# Antibody side chains at an acidic site on a DUF3168 protein

Binding an acidic surface means displacing water from carboxylates and compensating for its loss. This site on a DUF3168 domain-containing protein from Nocardiopsis poses that problem across helices and loops, where glutamates and aspartates mingle with arginines and small nonpolar patches.

Target sequence: MIVQPFRDVEDLVADHLRERLPDFPSEWAGTPVVTESFPSREPGEEPELTVRCEESGGNHPITQQALVRVSAWADDRDDAKTLAHLAHAALLEHAGDAAIVSVRQVDGVVAGFDPEVPEPHATFTVLVTQRPTGVV

Starting antibody Fv: VH: EVTLKESGPALVKPTQTLTLTCTFSGFSLSSYNFIAGWIRQPPGKALEWLANIDFDDDKHYNPSLKNRLTISKDTSKNQVVLTMTNMDPVDTATYYCARVKPGYFPVWGQGTMVTVSS VL: DIQMTQSPSSLSASVGDRVTITCLASEDLFNELAWYQQKPGKAPKLLIYAANKLQSGVPSRFSGSGSGTDYTLTISSLQPEDFATYYCQQYKRKPYTFGGGTKVEIK

Modelled complex:
Amino acid sequence: MIVQPFRDVEDLVADHLRERLPDFPSEWAGTPVVTESFPSREPGEEPELTVRCEESGGNHPITQQALVRVSAWADDRDDAKTLAHLAHAALLEHAGDAAIVSVRQVDGVVAGFDPEVPEPHATFTVLVTQRPTGVV
Amino acid sequence: EVTLKESGPALVKPTQTLTLTCTFSGFSLSSYNFIAGWIRQPPGKALEWLANIDFDDDKHYNPSLKNRLTISKDTSKNQVVLTMTNMDPVDTATYYCARVKPGYFPVWGQGTMVTVSS
Amino acid sequence: DIQMTQSPSSLSASVGDRVTITCLASEDLFNELAWYQQKPGKAPKLLIYAANKLQSGVPSRFSGSGSGTDYTLTISSLQPEDFATYYCQQYKRKPYTFGGGTKVEIK
Repeated sequence: MIVQPFRDVEDLVADHLRERLPDFPSEWAGTPVVTESFPSREPGEEPELTVRCEESGGNHPITQQALVRVSAWADDRDDAKTLAHLAHAALLEHAGDAAIVSVRQVDGVVAGFDPEVPEPHATFTVLVTQRPTGVV
Repeated sequence: EVTLKESGPALVKPTQTLTLTCTFSGFSLSSYNFIAGWIRQPPGKALEWLANIDFDDDKHYNPSLKNRLTISKDTSKNQVVLTMTNMDPVDTATYYCARVKPGYFPVWGQGTMVTVSS
Repeated sequence: DIQMTQSPSSLSASVGDRVTITCLASEDLFNELAWYQQKPGKAPKLLIYAANKLQSGVPSRFSGSGSGTDYTLTISSLQPEDFATYYCQQYKRKPYTFGGGTKVEIK
């Protein structure tokens, strides 16, 4: 069996969130989704979702599993938690497609308390199981 | 006011390694919302994104150049460094450093022209 | 990679004209698109981000519109300082890619 490359899981997760954002309450529908570890927002700027792959591996050549951390960043901790819960639910509702077999919960939404990162944020991790690209 | 200034050689010979330094003023590389990037522009051509680095040393490279690029930072000097190996005449361009808002570039350096020829 | 097709490649216009520049992406950008102005010998300057949000300090005669794959930069009344080359840039996914540019020339 010839191993096909897997798409960047950060892009897959970010794309899904972008497709679901219009279904969020209107104050969240325009939230930027970025594939960076930390936001570049300043206080007073719009909330932001960040997507980072922590680890990947799996049942090569058939599938790959990745731990994907998603964080919501806002001026208000309650807003960050709300946005994270919306993103978490949107990802767990993924029904599967050509690129993603499944998205499974690893943990719940946890508010961040990193003294080096004073900005309010809330974080969760999902396990994404990927299919290889369909192109030979 | 955040300003950026590129420095490095104006002339590089084919196969040599290019090292460019970007010095930040008015913004600390220790800031948790620090993201910096490099973009180049060959004469008369479109802009091309090269690399980003953030506060936590997370790095992203243009895949077409990934094996030739290294981005790093020196927080004590408030500098970001780009290294590009195996230079070729097609790499002749103006190289810009920039502050990044995830994906787009609100603040640019003035750019430094790098010519690759024998 | 997301391909960005910008048109026209150049145009001639007079002060006071309304100018429109278009940018076509090879896939839906979800409004993750920026516009830049570049004058000869200078670095690009950000004008518009998120397809339609005006960067601080940019004159209100500049505006962005569009969605999906089709985006437009409009200059409502061209000023002498607006003669420059304009670029669109997508930031939906890496590698971030730029359009080929539109040169706006006097007369």

All structures and binding outcomes described here come from computational prediction, and none has been measured. Antibody residues are labelled heavy or light and numbered sequentially along each chain. Each round edits the parent sequence, meaning the best design so far.

## Round 1

Histidine in place of light Lys92 is predicted to be severely damaging. The lysine, in CDR-L3, forms a salt bridge with target Asp15, and its backbone hydrogen-bonds to target Arg18. The variant cannot be placed reliably on the target, perhaps because a shorter, mostly neutral histidine cannot sustain the charge pair.

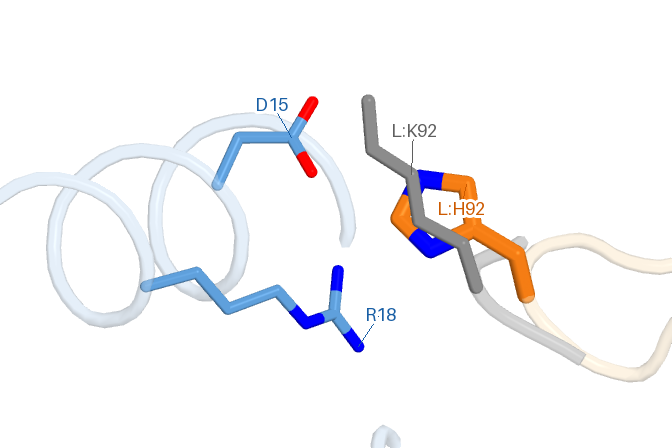
Histidine (orange) in place of light Lys92 (gray), with target Asp15 and Arg18 (blue). Throughout, dashed lines are the polar contacts of just the one model drawn; only those that persist from model to model count as bonds in the text.

## Round 2

With lysine in place of heavy Asp54, the modelled interaction gets weaker. A like-charge encounter between this CDR-H2 position and target Glu36 becomes a salt bridge. However, heavy Lys101 stops packing against target Ser40, and light Lys94 loses its hydrogen bond to the target Thr35 backbone. These losses may outweigh the improved charge match.

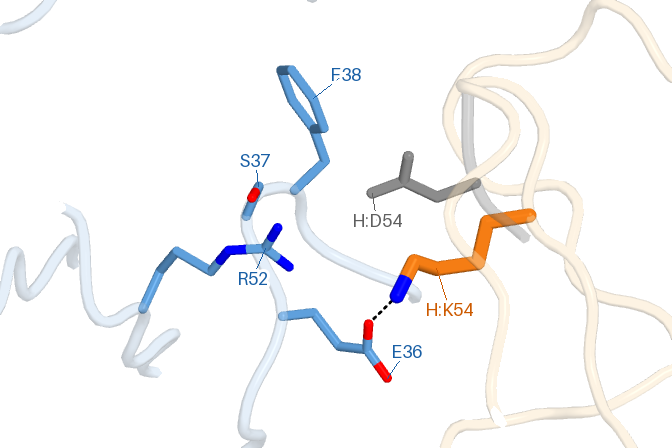
Lysine in place of heavy Asp54, with target Glu36, Ser37, Phe38 and Arg52.

## Round 3

Serine in place of light Lys94 brings a large predicted loss. This CDR-L3 lysine pairs with target Glu36 and hydrogen-bonds to both backbone and side chain of target Thr35. No dependable binding geometry emerges with serine, which probably lacks the reach and charge to substitute.

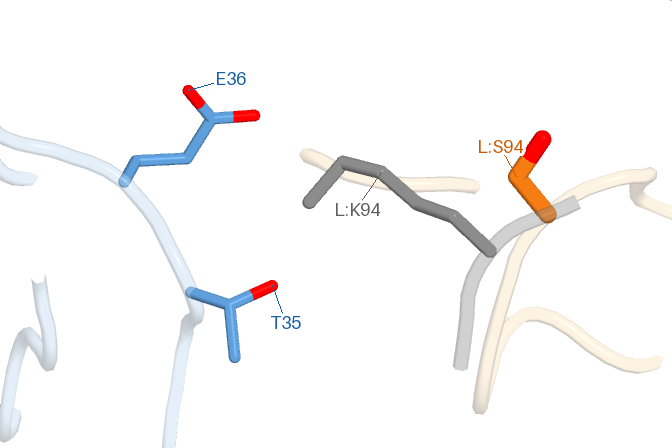
Serine in place of light Lys94, with target Thr35 and Glu36.

## Round 4

Tyrosine in place of heavy Phe27 is predicted to be tolerated, without benefit. Neither ring at this CDR-H1 position makes lasting contact with the target, so the added hydroxyl apparently has little to offer. The starting design remains the parent sequence.

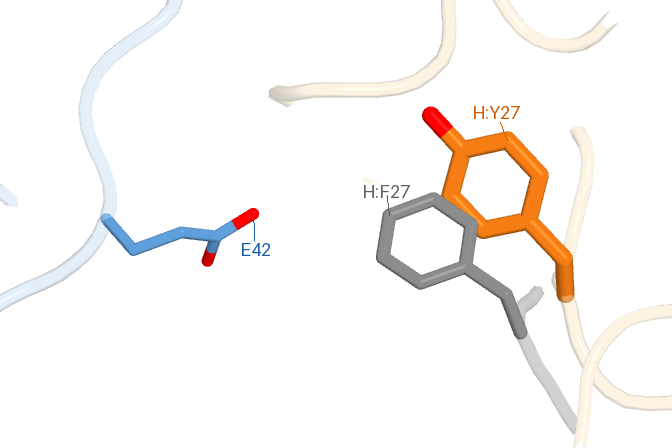
Tyrosine in place of heavy Phe27, with target Glu42.

## Round 5

Tyrosine in place of light Glu32 produces a large predicted gain and enters the parent sequence. The CDR-L1 glutamate forms a salt bridge with target Arg18. Tyrosine instead lies against that arginine, hydrogen-bonding to it and to the target Val33 backbone. Elsewhere, heavy Phe55 gains contact with target Phe38. The benefit could reflect the new contacts or the removal of a negative charge facing a broadly acidic surface.

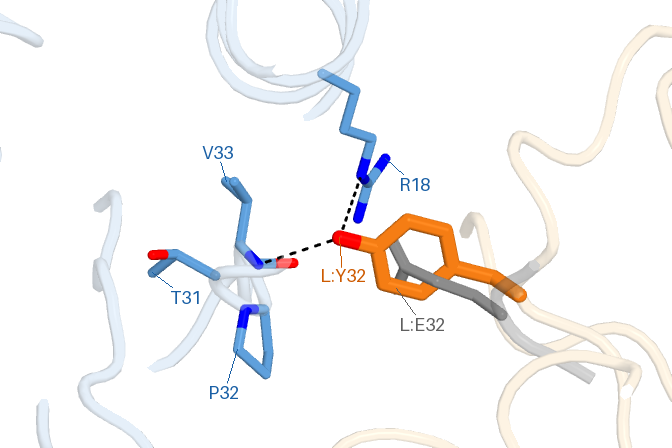
Tyrosine in place of light Glu32, with target Arg18, Thr31, Pro32 and Val33.

## Round 6

Valine in place of heavy Phe55 makes the modelled interaction much weaker, and the edit is dropped. Both side chains pack against target Phe38 from CDR-H2. Although salt bridges appear elsewhere, heavy Asn33 loses its contacts with target Ser40, Arg41 and Glu42, suggesting an indirect cost in this parent sequence.

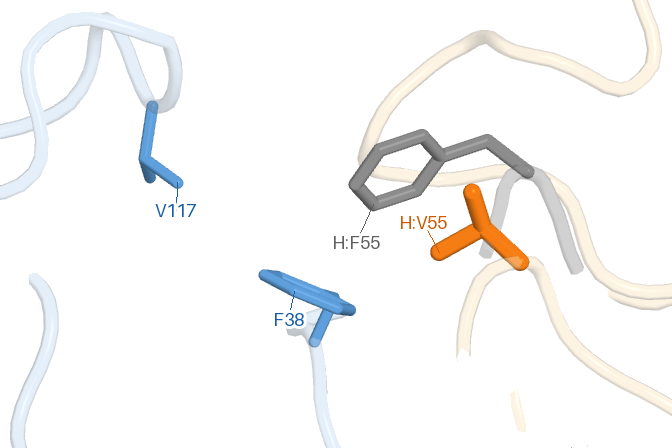
Valine in place of heavy Phe55, with target Phe38 and Val117.

## Round 7

Glutamine in place of heavy Pro102 is predicted to be advantageous and is carried forward. The CDR-H3 proline rests against target Val34, Glu36 and Ser40. Glutamine packs against target Pro32 and Val34 and hydrogen-bonds to target Glu48, while its backbone bonds to target Ser40. Proline has no amide hydrogen and restricts the chain, so freeing the backbone may account for the gain.

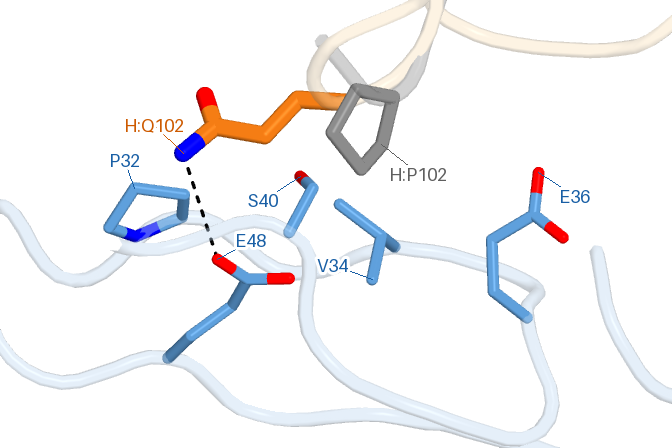
Glutamine in place of heavy Pro102, with target Pro32, Val34, Glu36, Ser40 and Glu48.

## Round 8

Valine in place of light Tyr32 leaves predicted binding about level, so tyrosine stays. Valine still packs against target Arg18 but lacks the hydrogen bond to target Val33, while light Phe30 and Lys92 gain packing against target Asp15. That hydrogen bond therefore seems dispensable.

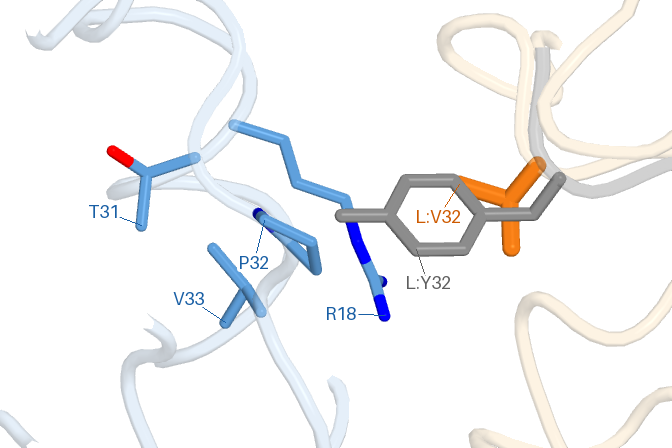
Valine in place of light Tyr32, with target Arg18, Thr31, Pro32 and Val33.

## Round 9

Histidine in place of heavy Gln102 is predicted to be neutral and is not adopted. It reproduces glutamine's contacts with target Pro32, Val34, Ser40 and Glu48 and adds packing against the last, which may explain why the two are interchangeable.

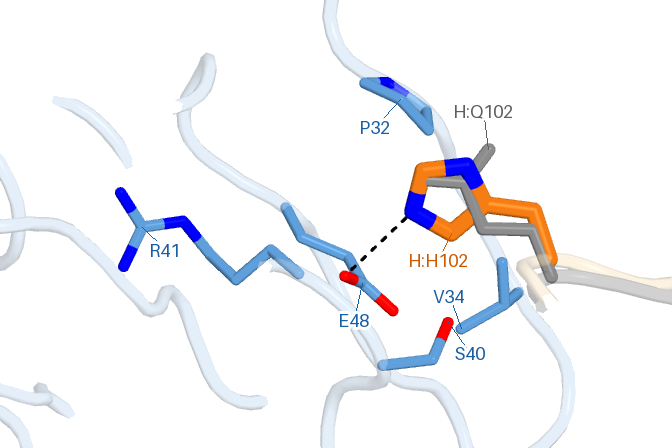
Histidine in place of heavy Gln102, with target Pro32, Val34, Ser40, Arg41 and Glu48.

## Round 10

With glutamate in place of heavy Asp58, the modelled interaction hardly changes, and the parent sequence stands. The longer CDR-H2 side chain keeps a hydrogen bond to target Ser37 and adds a salt bridge with target Arg52. It remains near the like charge of target Glu36, which may limit the benefit.

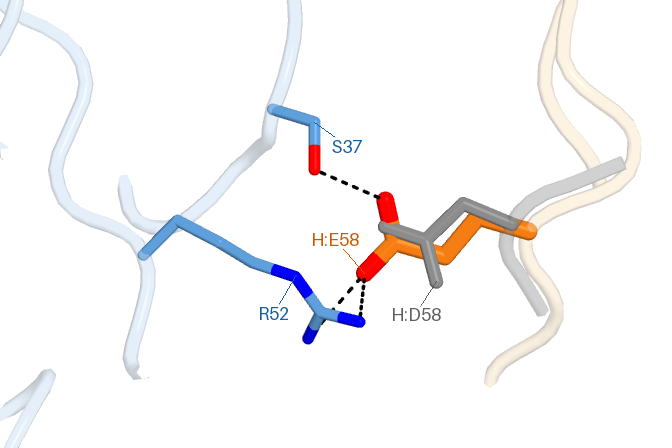
Glutamate in place of heavy Asp58, with target Ser37 and Arg52.

## Round 11

Arginine in place of light Tyr96 yields no clear predicted gain or loss and is set aside. The CDR-L3 tyrosine only grazes target Glu36, whereas arginine forms a salt bridge with it. Light Arg93 also pairs with target Asp11 and Asp15, but approaches the like charge of target Arg18. Lost hydrogen bonds to target Glu48 and Arg18 may further offset the new pairs.

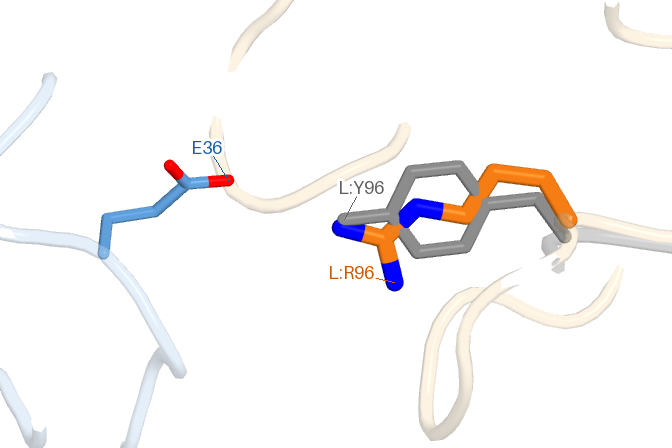
Arginine in place of light Tyr96, with target Glu36.

## Round 12

Leucine in place of heavy Gln102 is predicted to be tolerated, though it does not displace glutamine. Leucine packs against target Glu48 without hydrogen-bonding to it. It keeps the packing against target Pro32 and Val34 and the backbone bond to target Ser40, so these shared features probably matter more than side-chain polarity.

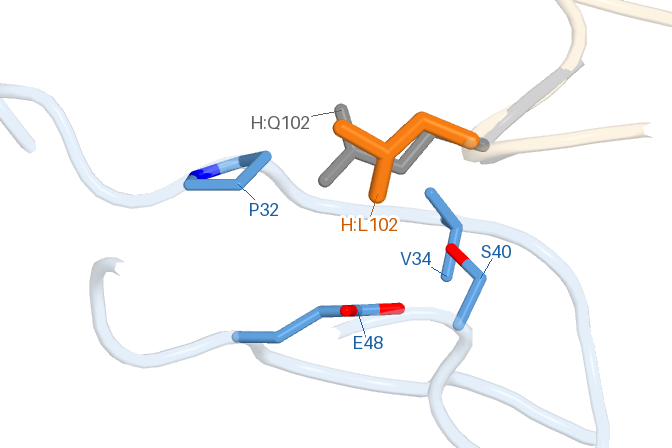
Leucine in place of heavy Gln102, with target Pro32, Val34, Ser40 and Glu48.

## Round 13

Glutamine in place of light Tyr32 has little effect on modelled binding, and tyrosine is retained. Close contacts with target Arg18 and Val33 become marginal. Because three quite different neutral residues fare alike, the gain in round 5 plausibly owes most to removing glutamate's charge, although that round uses an earlier parent sequence.

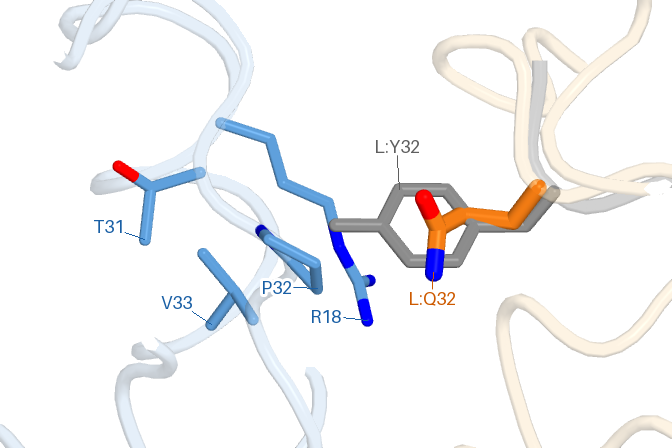
Glutamine in place of light Tyr32, with target Arg18, Thr31, Pro32 and Val33.

## Round 14

Glycine in place of heavy Asp56 is predicted to make little difference and is not kept. This CDR-H2 position gives up most of its packing against target Phe38 but also sheds a negative charge near target Glu116. The two effects may cancel.

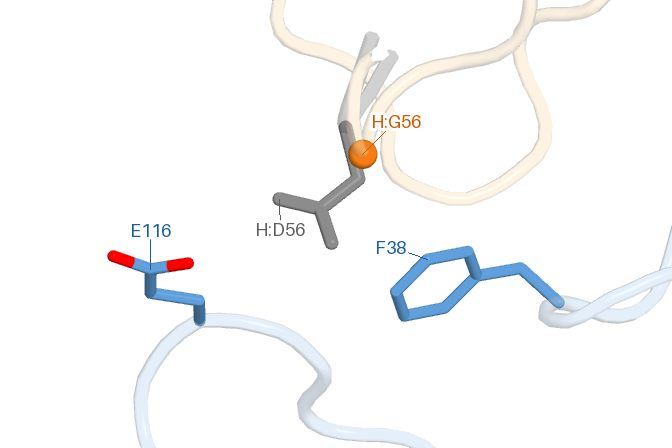
Glycine in place of heavy Asp56, with target Phe38 and Glu116.

## Round 15

Valine in place of heavy Phe55, now alongside heavy Gln102, is predicted to be tolerated, leaving the parent sequence unchanged. Either side chain again packs against target Phe38, but unlike in round 6, heavy Asn33 keeps its contacts. The intervening CDR-H3 edit may help hold the interface together.

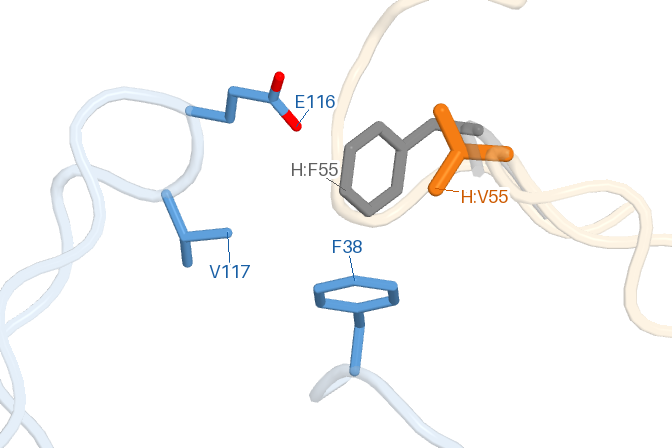
Valine in place of heavy Phe55, with target Phe38, Glu116 and Val117.

## Round 16

Tyrosine in place of light Lys92 results in a predicted loss and is discarded. It packs against target Asp15 and Arg18 and preserves the backbone bond to the latter, but a hydrogen bond replaces the salt bridge to target Asp15. Although light Arg93 picks up that pairing, this result and round 1 suggest that the charge is best supplied from light position 92.

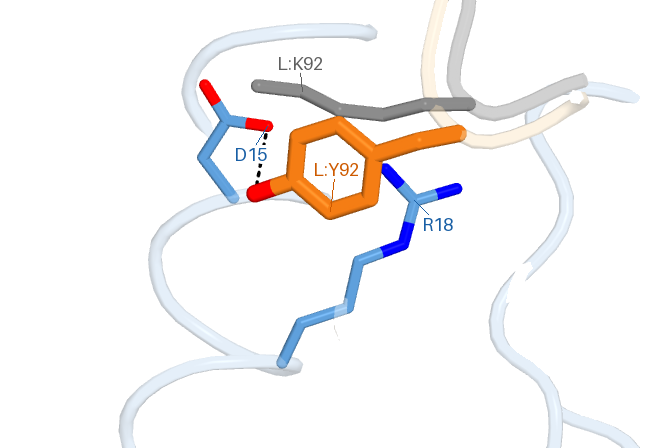
Tyrosine in place of light Lys92, with target Asp15 and Arg18.

## The resulting design

The best design carries tyrosine in place of light Glu32 and glutamine in place of heavy Pro102. It shows a large predicted gain over the start, and its interface is modelled with confidence.

Final sequence: VH: EVTLKESGPALVKPTQTLTLTCTFSGFSLSSYNFIAGWIRQPPGKALEWLANIDFDDDKHYNPSLKNRLTISKDTSKNQVVLTMTNMDPVDTATYYCARVKQGYFPVWGQGTMVTVSS VL: DIQMTQSPSSLSASVGDRVTITCLASEDLFNYLAWYQQKPGKAPKLLIYAANKLQSGVPSRFSGSGSGTDYTLTISSLQPEDFATYYCQQYKRKPYTFGGGTKVEIK

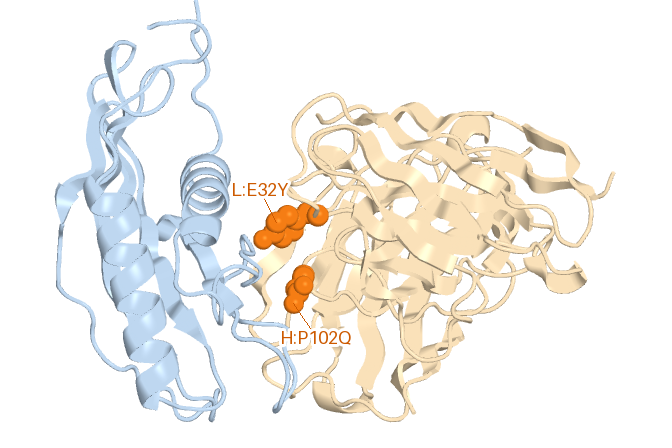
The final complex, with the target pale blue, the antibody pale orange and the side chains that differ from the start as orange spheres.

## What the predictions favor

The predictions favor lysines at light 92 and 94, facing target Asp15 and Glu36. Beside target Arg18, light 32 appears to prefer a neutral residue, with tyrosine, valine and glutamine comparable. Heavy 102 favors a residue that packs against target Pro32 and Val34 and offers its backbone to target Ser40, as glutamine, histidine and leucine all do.

Phenylalanine is the safer choice at heavy 55, since tolerance of valine depends on context. Heavy Arg99, heavy Lys101 and light Lys53 pair with target Glu42, Glu45 and Glu46 respectively, although their contributions are untested.

The modelled results argue against glutamate at light 32, proline at heavy 102, lysine at heavy 54 and neutral replacements for either CDR-L3 lysine. Even on this highly charged surface, an added salt bridge does not ensure a predicted gain, and it should be weighed against the contacts it displaces.